Q: What chemical problem does this site pose for an antibody?

A: The target is the cobalamin biosynthesis protein CbiX from Bacteria, an enzyme of the vitamin B12 pathway. Its site sets arginines among aspartates and glutamates, beside a stretch of glycine and alanine. A binder has to pair each charge with its opposite, avoid placing like charges together, and still fit closely where the target offers almost no side chain to hold.

Q: Then here are the sequences, with residues numbered sequentially along each chain as shown.
Target, CbiX: MQAAGLSHPRVALVDHGTPAEVVNRVRNAVADQLAVLLQTEVAAVAACSMERREGIEYDFNEPLLERVAQLDGWAAADVVVALFFLLPGRHAGAGGDVAEICDGLIAQHTLRSAVRTPLLGEHPRLIDILADRLRAALDSSVEQA
Starting antibody, VH and VL: VH: QVQLQQSGPELVRPGASVKMSCKASGYTFTDYYMHWVKQRPGQALEWIGMIVPGNDPETLNQKFRGKATLNVDKSSNTAYMQLSSLTSEDSAVYYCARLTLTSSYWGQGTTLTVSS VL: DIQMTQSPASLSASVGETVTITCRASENIYIHLTWYQQKQGKSPQLLVYNRNNLAEGVPSRFSGSGSGTQFSLKINSLQPEDFGGYFCQHIKTLPLTFGGGTKLEVK

Folding the sequences together gives this model.
Amino acid sequence: MQAAGLSHPRVALVDHGTPAEVVNRVRNAVADQLAVLLQTEVAAVAACSMERREGIEYDFNEPLLERVAQLDGWAAADVVVALFFLLPGRHAGAGGDVAEICDGLIAQHTLRSAVRTPLLGEHPRLIDILADRLRAALDSSVEQA
Amino acid sequence: QVQLQQSGPELVRPGASVKMSCKASGYTFTDYYMHWVKQRPGQALEWIGMIVPGNDPETLNQKFRGKATLNVDKSSNTAYMQLSSLTSEDSAVYYCARLTLTSSYWGQGTTLTVSS
Amino acid sequence: DIQMTQSPASLSASVGETVTITCRASENIYIHLTWYQQKQGKSPQLLVYNRNNLAEGVPSRFSGSGSGTQFSLKINSLQPEDFGGYFCQHIKTLPLTFGGGTKLEVK
């Protein structure tokens, strides 16, 4: 956070979006854990998706990253975009769709700044940490699927 | 508790200007857009524009460019809208509002009457 | 600009009836539709956001539906306090635009 020159940024945890609600609950659980972990360093953490399919059955992906400035307390915010993508793809790389969305939000003055993290899967220890937190979140659910 | 307290009713002559205020409390003023909305009697609401308190410029509906100017005073948590070159078409109730994806808070409205 | 066409403009109904108000957008707004209630002489109050989520304190007899360009607000078993004005609004792009409104009156 301080390495990017931001004092109290908001964090947008961004996944690709998914047709499976059980997968979406992982995004939300990670965002909740990040909010607790970073509570003295960031102003807020929000879970969002880059895109979604049409249809009410996919509404669980909301909000989309492109709408993040309209969340309560996020107008003209400094945002760290935490990429929750395990593998590189056309959307998450330099010049990809996430970068285009962030550039658009900055150009429209709907966010003050947007700084992206490296991909989630690029950190050697992240799987261990993620697994611990995901296990805790999933224990509150029926695991008989 | 979020509250938006607007200035009182205005009676003005055509061609004049008017400045109305919206004092915000109960939240961090600089973290939310402040919107302005016009409602003529018996007519639909019209979005005038928005401003983020701080350093960001106003964003106006093109219909209101040259008519409305939006400003804020961060030290008093107050948003302002100025309307210029008033005509009878400007007679309306004007609302300030804090609008997000999941919530809305509205001021009580300021009635503007433009009368010769 | 996205045009919002709301119908009907006026609706008469009795307590206990079920009514439906519709809103059509001139282009795809996905789920980004908001419904407001406005009692006479009062400011608007949030009723439904993101097409089908009830705002805090809104009774379950209200429901929103739709996507894309066609949306509906349904009020089951009308109560006396439900009479008044209703507006839709999109929040997809700027400028924000509102439907023309529906006046719900007691028969």

A: One caution applies throughout: the binding verdicts rest on how predicted structures score at the interface, so structures and outcomes alike are computed, not measured.

In the starting model, VH Asp31 forms a salt bridge with target Arg10, while VH Thr100 and Ser103 hydrogen-bond to target Asp72. VH Leu101 lies against target Arg67, Gln70 and Leu71. On the other side, VL Arg51 pairs with target Asp59, though target Arg52 is close by, and the backbones of VL Ile91 and Lys92 hydrogen-bond to target Arg67.

Q: Take VH Thr102 to Arg first. Thr102 sits in CDR-H3 and only grazes target Asp72. With this replacement, is binding to the target tightened or loosened?

A: Loosened, by the prediction, and plainly so; the starting design stays the parent. The model finds no dependable placement for the mutant, so there are no new contacts to read. Arginine's charge could in principle attract Asp72, but its much larger side chain may be hard to fit here.

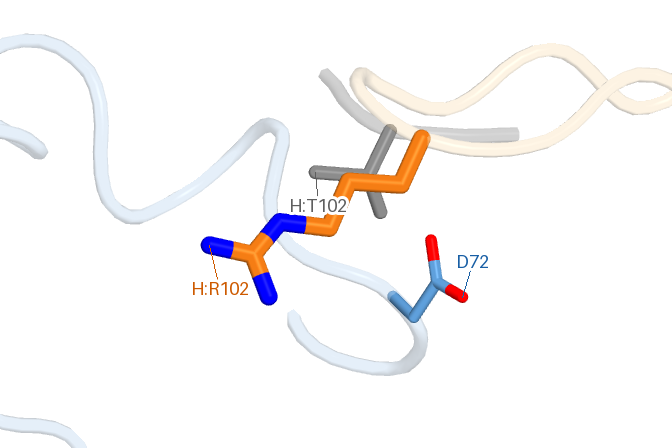
VH Thr102 to Arg near target Asp72, with the old side chain in gray, the new one in orange and the target in blue, laid onto the earlier design's pose. Here and below, any dashes link polar atoms that lie close in one sampled model; a bond that most other predictions lack is treated as absent in the text.

Q: Next is VL Tyr30 to Ser, in CDR-L1. Tyr30 has no lasting contact with the target. Is binding impaired?

A: Not at all; it is predicted to be enhanced, by a plain margin, and the Ser30 mutant becomes the parent. Ser30 has no lasting target contact either, so the contacts don't explain the gain. What the model does suggest is that a large aromatic side chain isn't needed at this position.

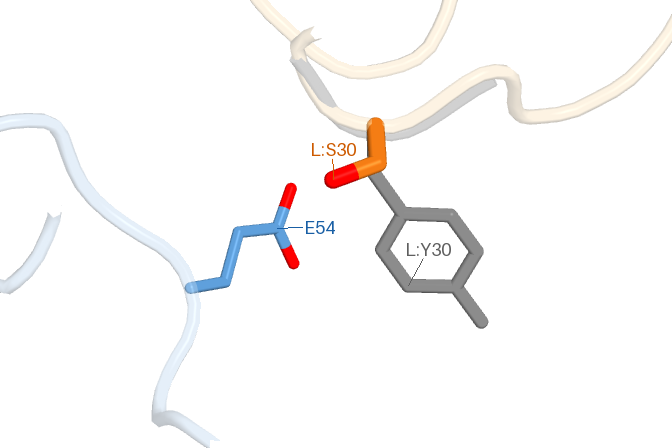
VL Tyr30 to Ser, shown with target Glu54.

Q: In CDR-H2, VH Pro57 rests against target His109. Does the Pro57 to His mutant retain less affinity for the target than the parent?

A: Yes, it is predicted to retain much less, and the parent stands. The model doesn't settle on a trustworthy arrangement, so the fate of the His109 contact is unclear. Histidine is larger and more polar than proline, which may not suit this spot while VH Tyr33 and Val52 are its neighbours in the loops.

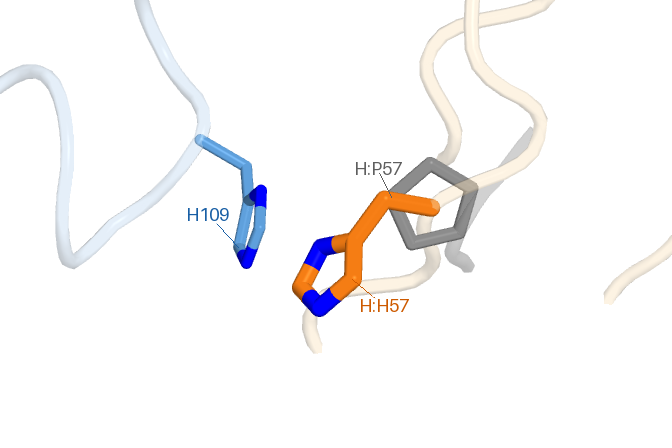
VH Pro57 to His, shown with target His109.

Q: Back to VH Thr102, with its slight touch on target Asp72. Does Thr102 to Gln reduce the binder's affinity for the target?

A: No, the prediction leaves it about as it is. The mutant isn't carried forward. Gln102 makes no lasting contact with the target, which suggests that the light touch on Asp72 contributes little. A neutral polar side chain seems tolerable here, whereas the longer, charged arginine is not.

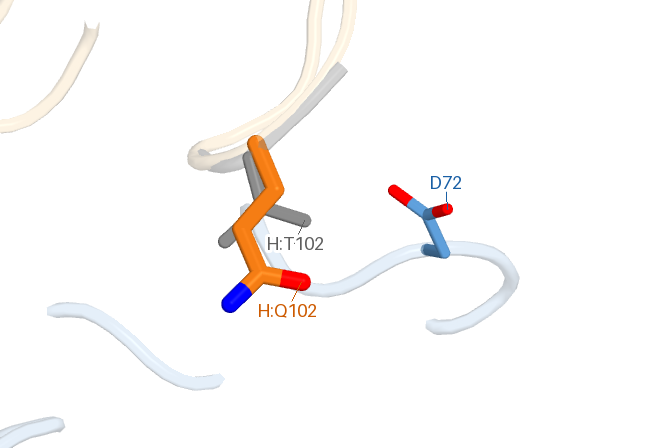
VH Thr102 to Gln, shown with target Asp72.

Q: Now a double mutant in VH: Pro57 to Ser and Ser103 to Ala. Pro57 contacts target His109, and Ser103 hydrogen-bonds to target Asp72. Does the pair improve binding to the target?

A: No, it is predicted to make binding much worse, so the parent is unchanged. No reliable pose emerges. Alanine's side chain can't form the hydrogen bond that Ser103 gives to Asp72, and serine offers less nonpolar surface than proline. Either loss could matter, and this mutant can't separate them.

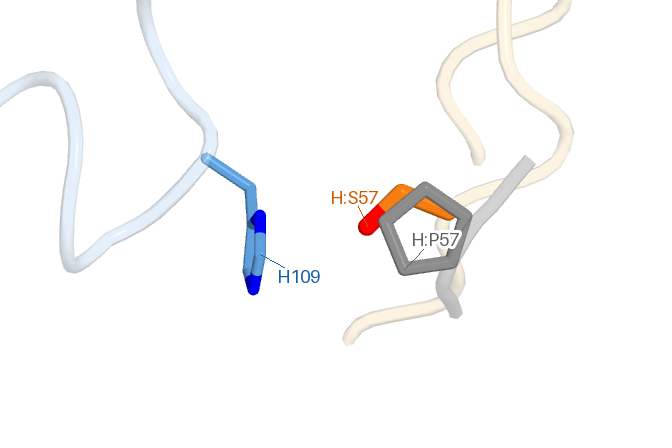
VH Pro57 to Ser, shown with target His109 and laid onto the earlier design's pose.

Q: Another VH pair: Tyr33 to Phe in CDR-H1 and Val52 to Thr in CDR-H2. Tyr33 lies against target Ala75 and Thr110, and Val52 against target Ala76. If both were made, would binding to the target suffer?

A: No, binding is predicted to improve plainly, and this double mutant becomes the parent. Phe33 keeps the contacts with Ala75 and Thr110 and adds target Ala69, while Thr52 still meets Ala76. The tyrosine's hydroxyl therefore looks dispensable at position 33. The two replacements arrive together, so neither can claim the gain.

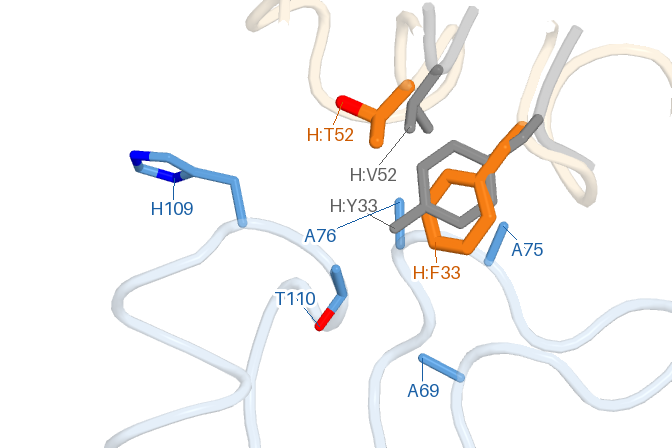
VH Tyr33 to Phe and Val52 to Thr, shown with target Ala69, Ala75, Ala76, His109 and Thr110.

Q: VL Thr93, in CDR-L3, lightly touches target Arg67. With Thr93 to Ser, is binding to the target tightened or loosened?

A: Loosened, the model indicates, by a plain margin, and the parent holds. Ser93 makes the same light touch on Arg67, but VH Leu101 no longer packs against that arginine. Serine lacks threonine's methyl group, and that small loss of bulk may leave the surroundings of Arg67 less well filled.

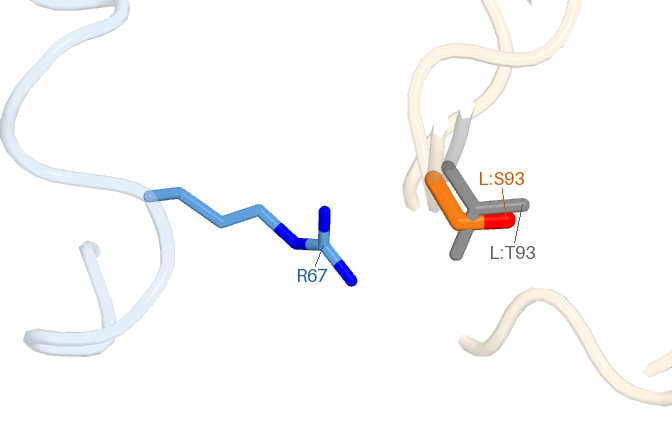
VL Thr93 to Ser, shown with target Arg67.

Q: The next mutant joins VH Pro57 to His with VL His32 to Trp. Pro57 still contacts target His109, and His32, in CDR-L1, lies against target Arg67. Is binding impaired by the pair?

A: Yes, it is predicted to be badly impaired, and the parent remains. Neither new side chain has a dependable placement. Tryptophan is much bulkier than histidine and may crowd the space by Arg67, but His57 has already done poorly without it, so the blame can't be assigned to Trp32.

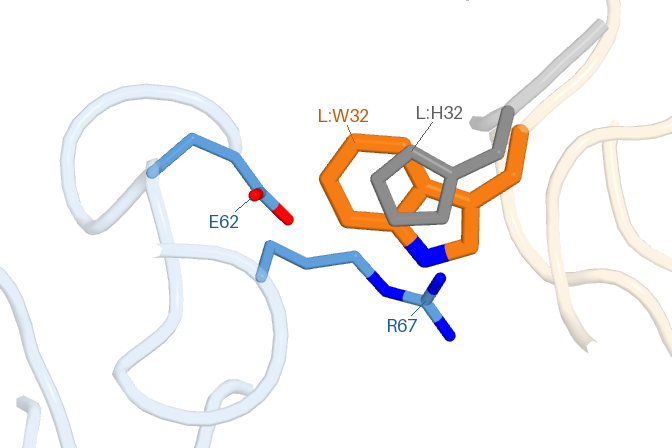
VL His32 to Trp, shown with target Glu62 and Arg67 and laid onto the earlier design's pose.

Q: Then VH Tyr32 to Phe, together with VH Thr102 to Val. Tyr32 lies against target Asp72 and Gly73, and Thr102 just reaches Asp72. Does this mutant retain less affinity for the target than the parent?

A: Yes, much less by prediction, so it is set aside. Yet Phe32 still covers Asp72 and Gly73, and Val102 still grazes Asp72. The listed contacts don't explain so large a drop. Both replacements remove a hydroxyl near a charged aspartate, which may count against them, but their effects can't be told apart.

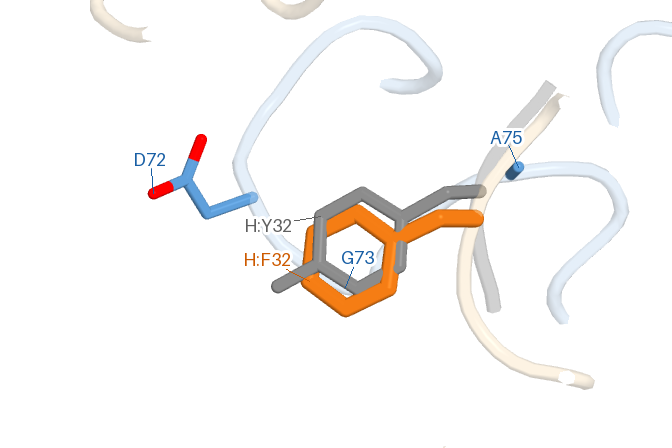
VH Tyr32 to Phe, shown with target Asp72, Gly73 and Ala75.

Q: In VL, consider His32 to Phe with Leu94 to Asn. His32 lies against target Arg67, and Leu94 has no lasting target contact. Does the pair reduce the binder's affinity for the target?

A: Yes, the model has it falling sharply, and the parent is kept. The whole pose shifts: Phe32 now lies against target Leu37, Asn94 just meets target Val36, and the backbone hydrogen bond from VL Ile91 to target Gln70 is gone. Phenylalanine is more nonpolar than histidine, which may favor Leu37 over the charged Arg67. Asn94 may contribute too.

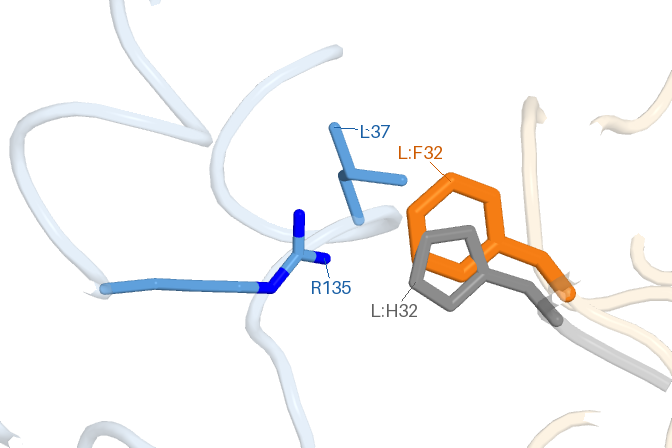
VL His32 to Phe, shown with target Leu37 and Arg135, the old binder laid onto the new pose.

Q: VH Pro57 to His can also be tried alone in the current parent, beside Phe33 and Thr52. Pro57 contacts target His109 as before. Does it improve binding to the target?

A: No, it is predicted to make binding much worse, and the parent is unchanged. This time His57 is placed, and it contacts His109 just as proline does, so the contacts don't account for the loss. The result does show that His57 alone is enough to spoil the prediction in this parent, leaving Trp32's part in the earlier pair unknown.

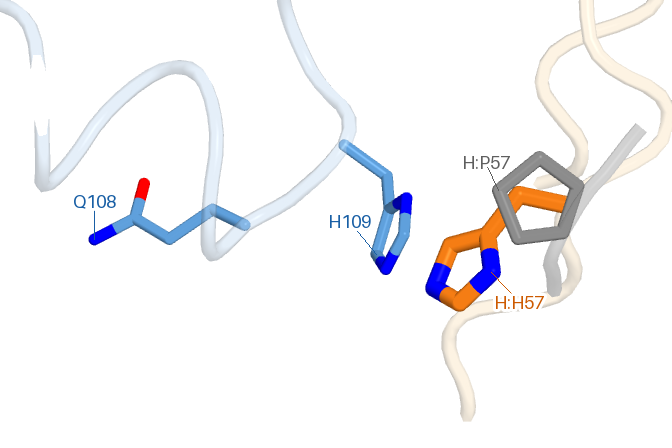
VH Pro57 to His in the parent with Phe33 and Thr52, shown with target Gln108 and His109.

Q: VL Lys92, in CDR-L3, hydrogen-bonds to target Arg67 through its backbone. If Lys92 to Leu were made, would binding to the target suffer?

A: Yes, binding is expected to suffer plainly, and the parent stays. Leu92 keeps the backbone hydrogen bond and even packs its side chain against Arg67, so the contacts alone don't explain the decline. The loss of lysine's positive charge, at a site with several acidic residues, is one possible reason.

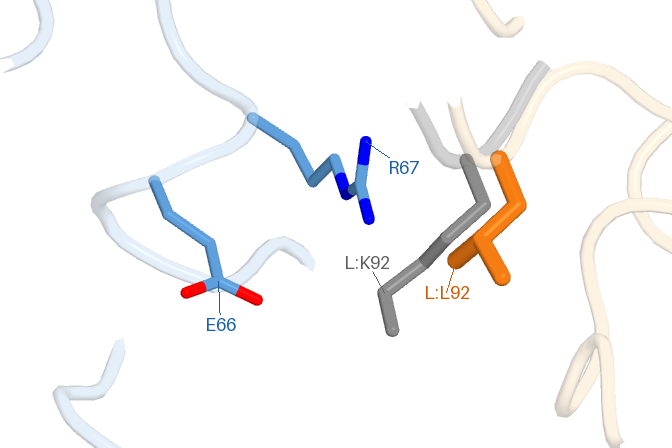
VL Lys92 to Leu, shown with target Glu66 and Arg67.

Q: A pair across both chains follows: VH Asp31 to Ile and VL Lys92 to Glu. Asp31 has its salt bridge with target Arg10, contact with target Gly73, and backbone hydrogen bonds with target Trp74 and Ala75. Lys92 has its backbone bond to target Arg67. Is binding to the target tightened or loosened?

A: Loosened, by a wide margin in the prediction, and the parent stands. Neither new residue is placed with any confidence. Isoleucine has no charge with which to answer Arg10, and glutamate reverses the charge at position 92. Either change could be costly, and the pair doesn't divide the loss.

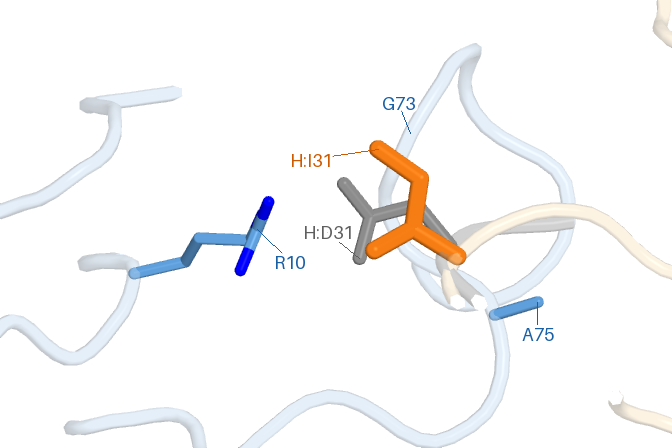
VH Asp31 to Ile, shown with target Arg10, Gly73 and Ala75 and laid onto the earlier design's pose.

Q: Now VH Phe33 to Ser is combined with VH Pro57 to His. Phe33 lies against target Ala69, Ala75 and Thr110, and Pro57 against target His109. Is binding impaired by the pair?

A: No, it is predicted to be plainly enhanced, and this mutant becomes the parent. Ser33 only brushes Ala75, while His57 packs against His109. Elsewhere, the side chains of VH Tyr32 and Asn55 gain hydrogen bonds to the backbones of target Gly73 and His109, and VL Ile91 loses its backbone bond to Gln70. Since His57 fares badly beside Phe33, the smaller serine may make room for it. Ser33 alone is untested.

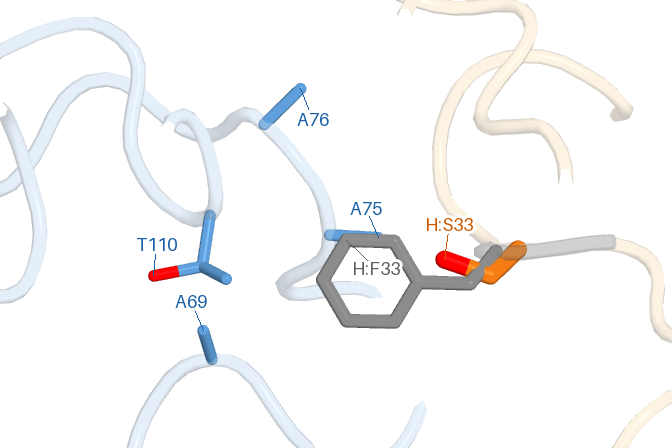
VH Phe33 to Ser, shown with target Ala69, Ala75, Ala76 and Thr110.

Q: Last comes a VL pair, Ile91 to Leu and Lys92 to Tyr. Both original residues hydrogen-bond to target Arg67 through their backbones. Does this mutant retain less affinity for the target than the parent?

A: Yes, far less, according to the model, so the parent is kept. Neither Leu91 nor Tyr92 has a dependable placement. Tyrosine, like leucine and glutamate before it, lacks lysine's positive charge, which may matter, but the change at Ile91 clouds the reading.

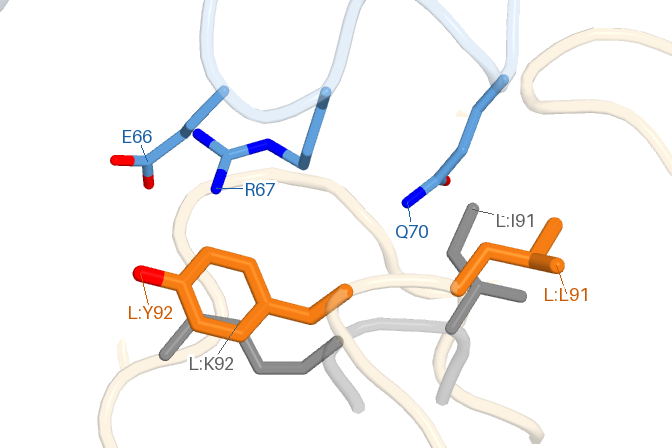
VL Ile91 to Leu and Lys92 to Tyr, shown with target Glu66, Arg67 and Gln70.

Q: Which design finishes as the best?

A: The one with VH Ser33, Thr52 and His57 and VL Ser30. It is predicted to bind far better than the starting antibody, though its modelled interface earns only moderate confidence.
Final antibody, VH and VL: VH: QVQLQQSGPELVRPGASVKMSCKASGYTFTDYSMHWVKQRPGQALEWIGMITPGNDHETLNQKFRGKATLNVDKSSNTAYMQLSSLTSEDSAVYYCARLTLTSSYWGQGTTLTVSS VL: DIQMTQSPASLSASVGETVTITCRASENISIHLTWYQQKQGKSPQLLVYNRNNLAEGVPSRFSGSGSGTQFSLKINSLQPEDFGGYFCQHIKTLPLTFGGGTKLEVK

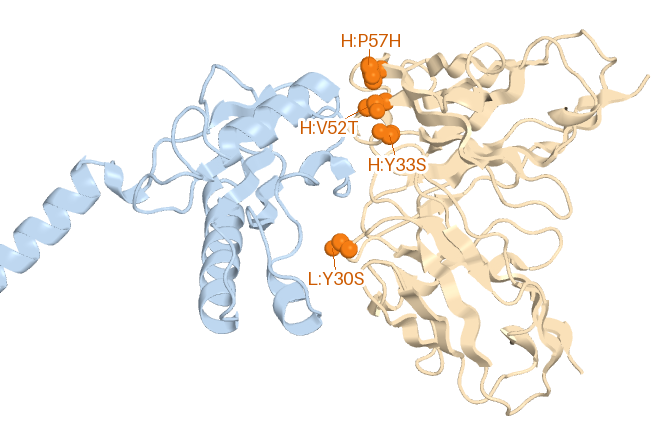
The whole final complex, with the target in pale blue, the binder in pale orange, and the side chains that differ from the start as orange spheres.

Q: So what does this target want from a binder?

A: The predictions favor opposite charges at the edges: an acid at VH 31 for target Arg10, and a base at VL 51 for target Asp59. Asp31 is replaced only within a pair, and Arg51 never. Around target Asp72, they favor hydrogen-bonding side chains at VH 100 and 103 and a tyrosine at VH 32, though the evidence at 103 and 32 comes from pairs. VH 102 tolerates glutamine but not arginine.

VH 33 and 57 are best chosen together. Histidine at 57 is favored only with serine at 33, and is best avoided beside tyrosine or phenylalanine. Near target Arg67, VH Leu101 supplies nonpolar contact, and VL Thr93 and Lys92 are best kept, since even modest single replacements are predicted to cost affinity. Histidine at VL 32 also looks worth keeping, less certainly, because its larger aromatic substitutes appear only in pairs. VL 30, by contrast, does better with a small serine than with tyrosine.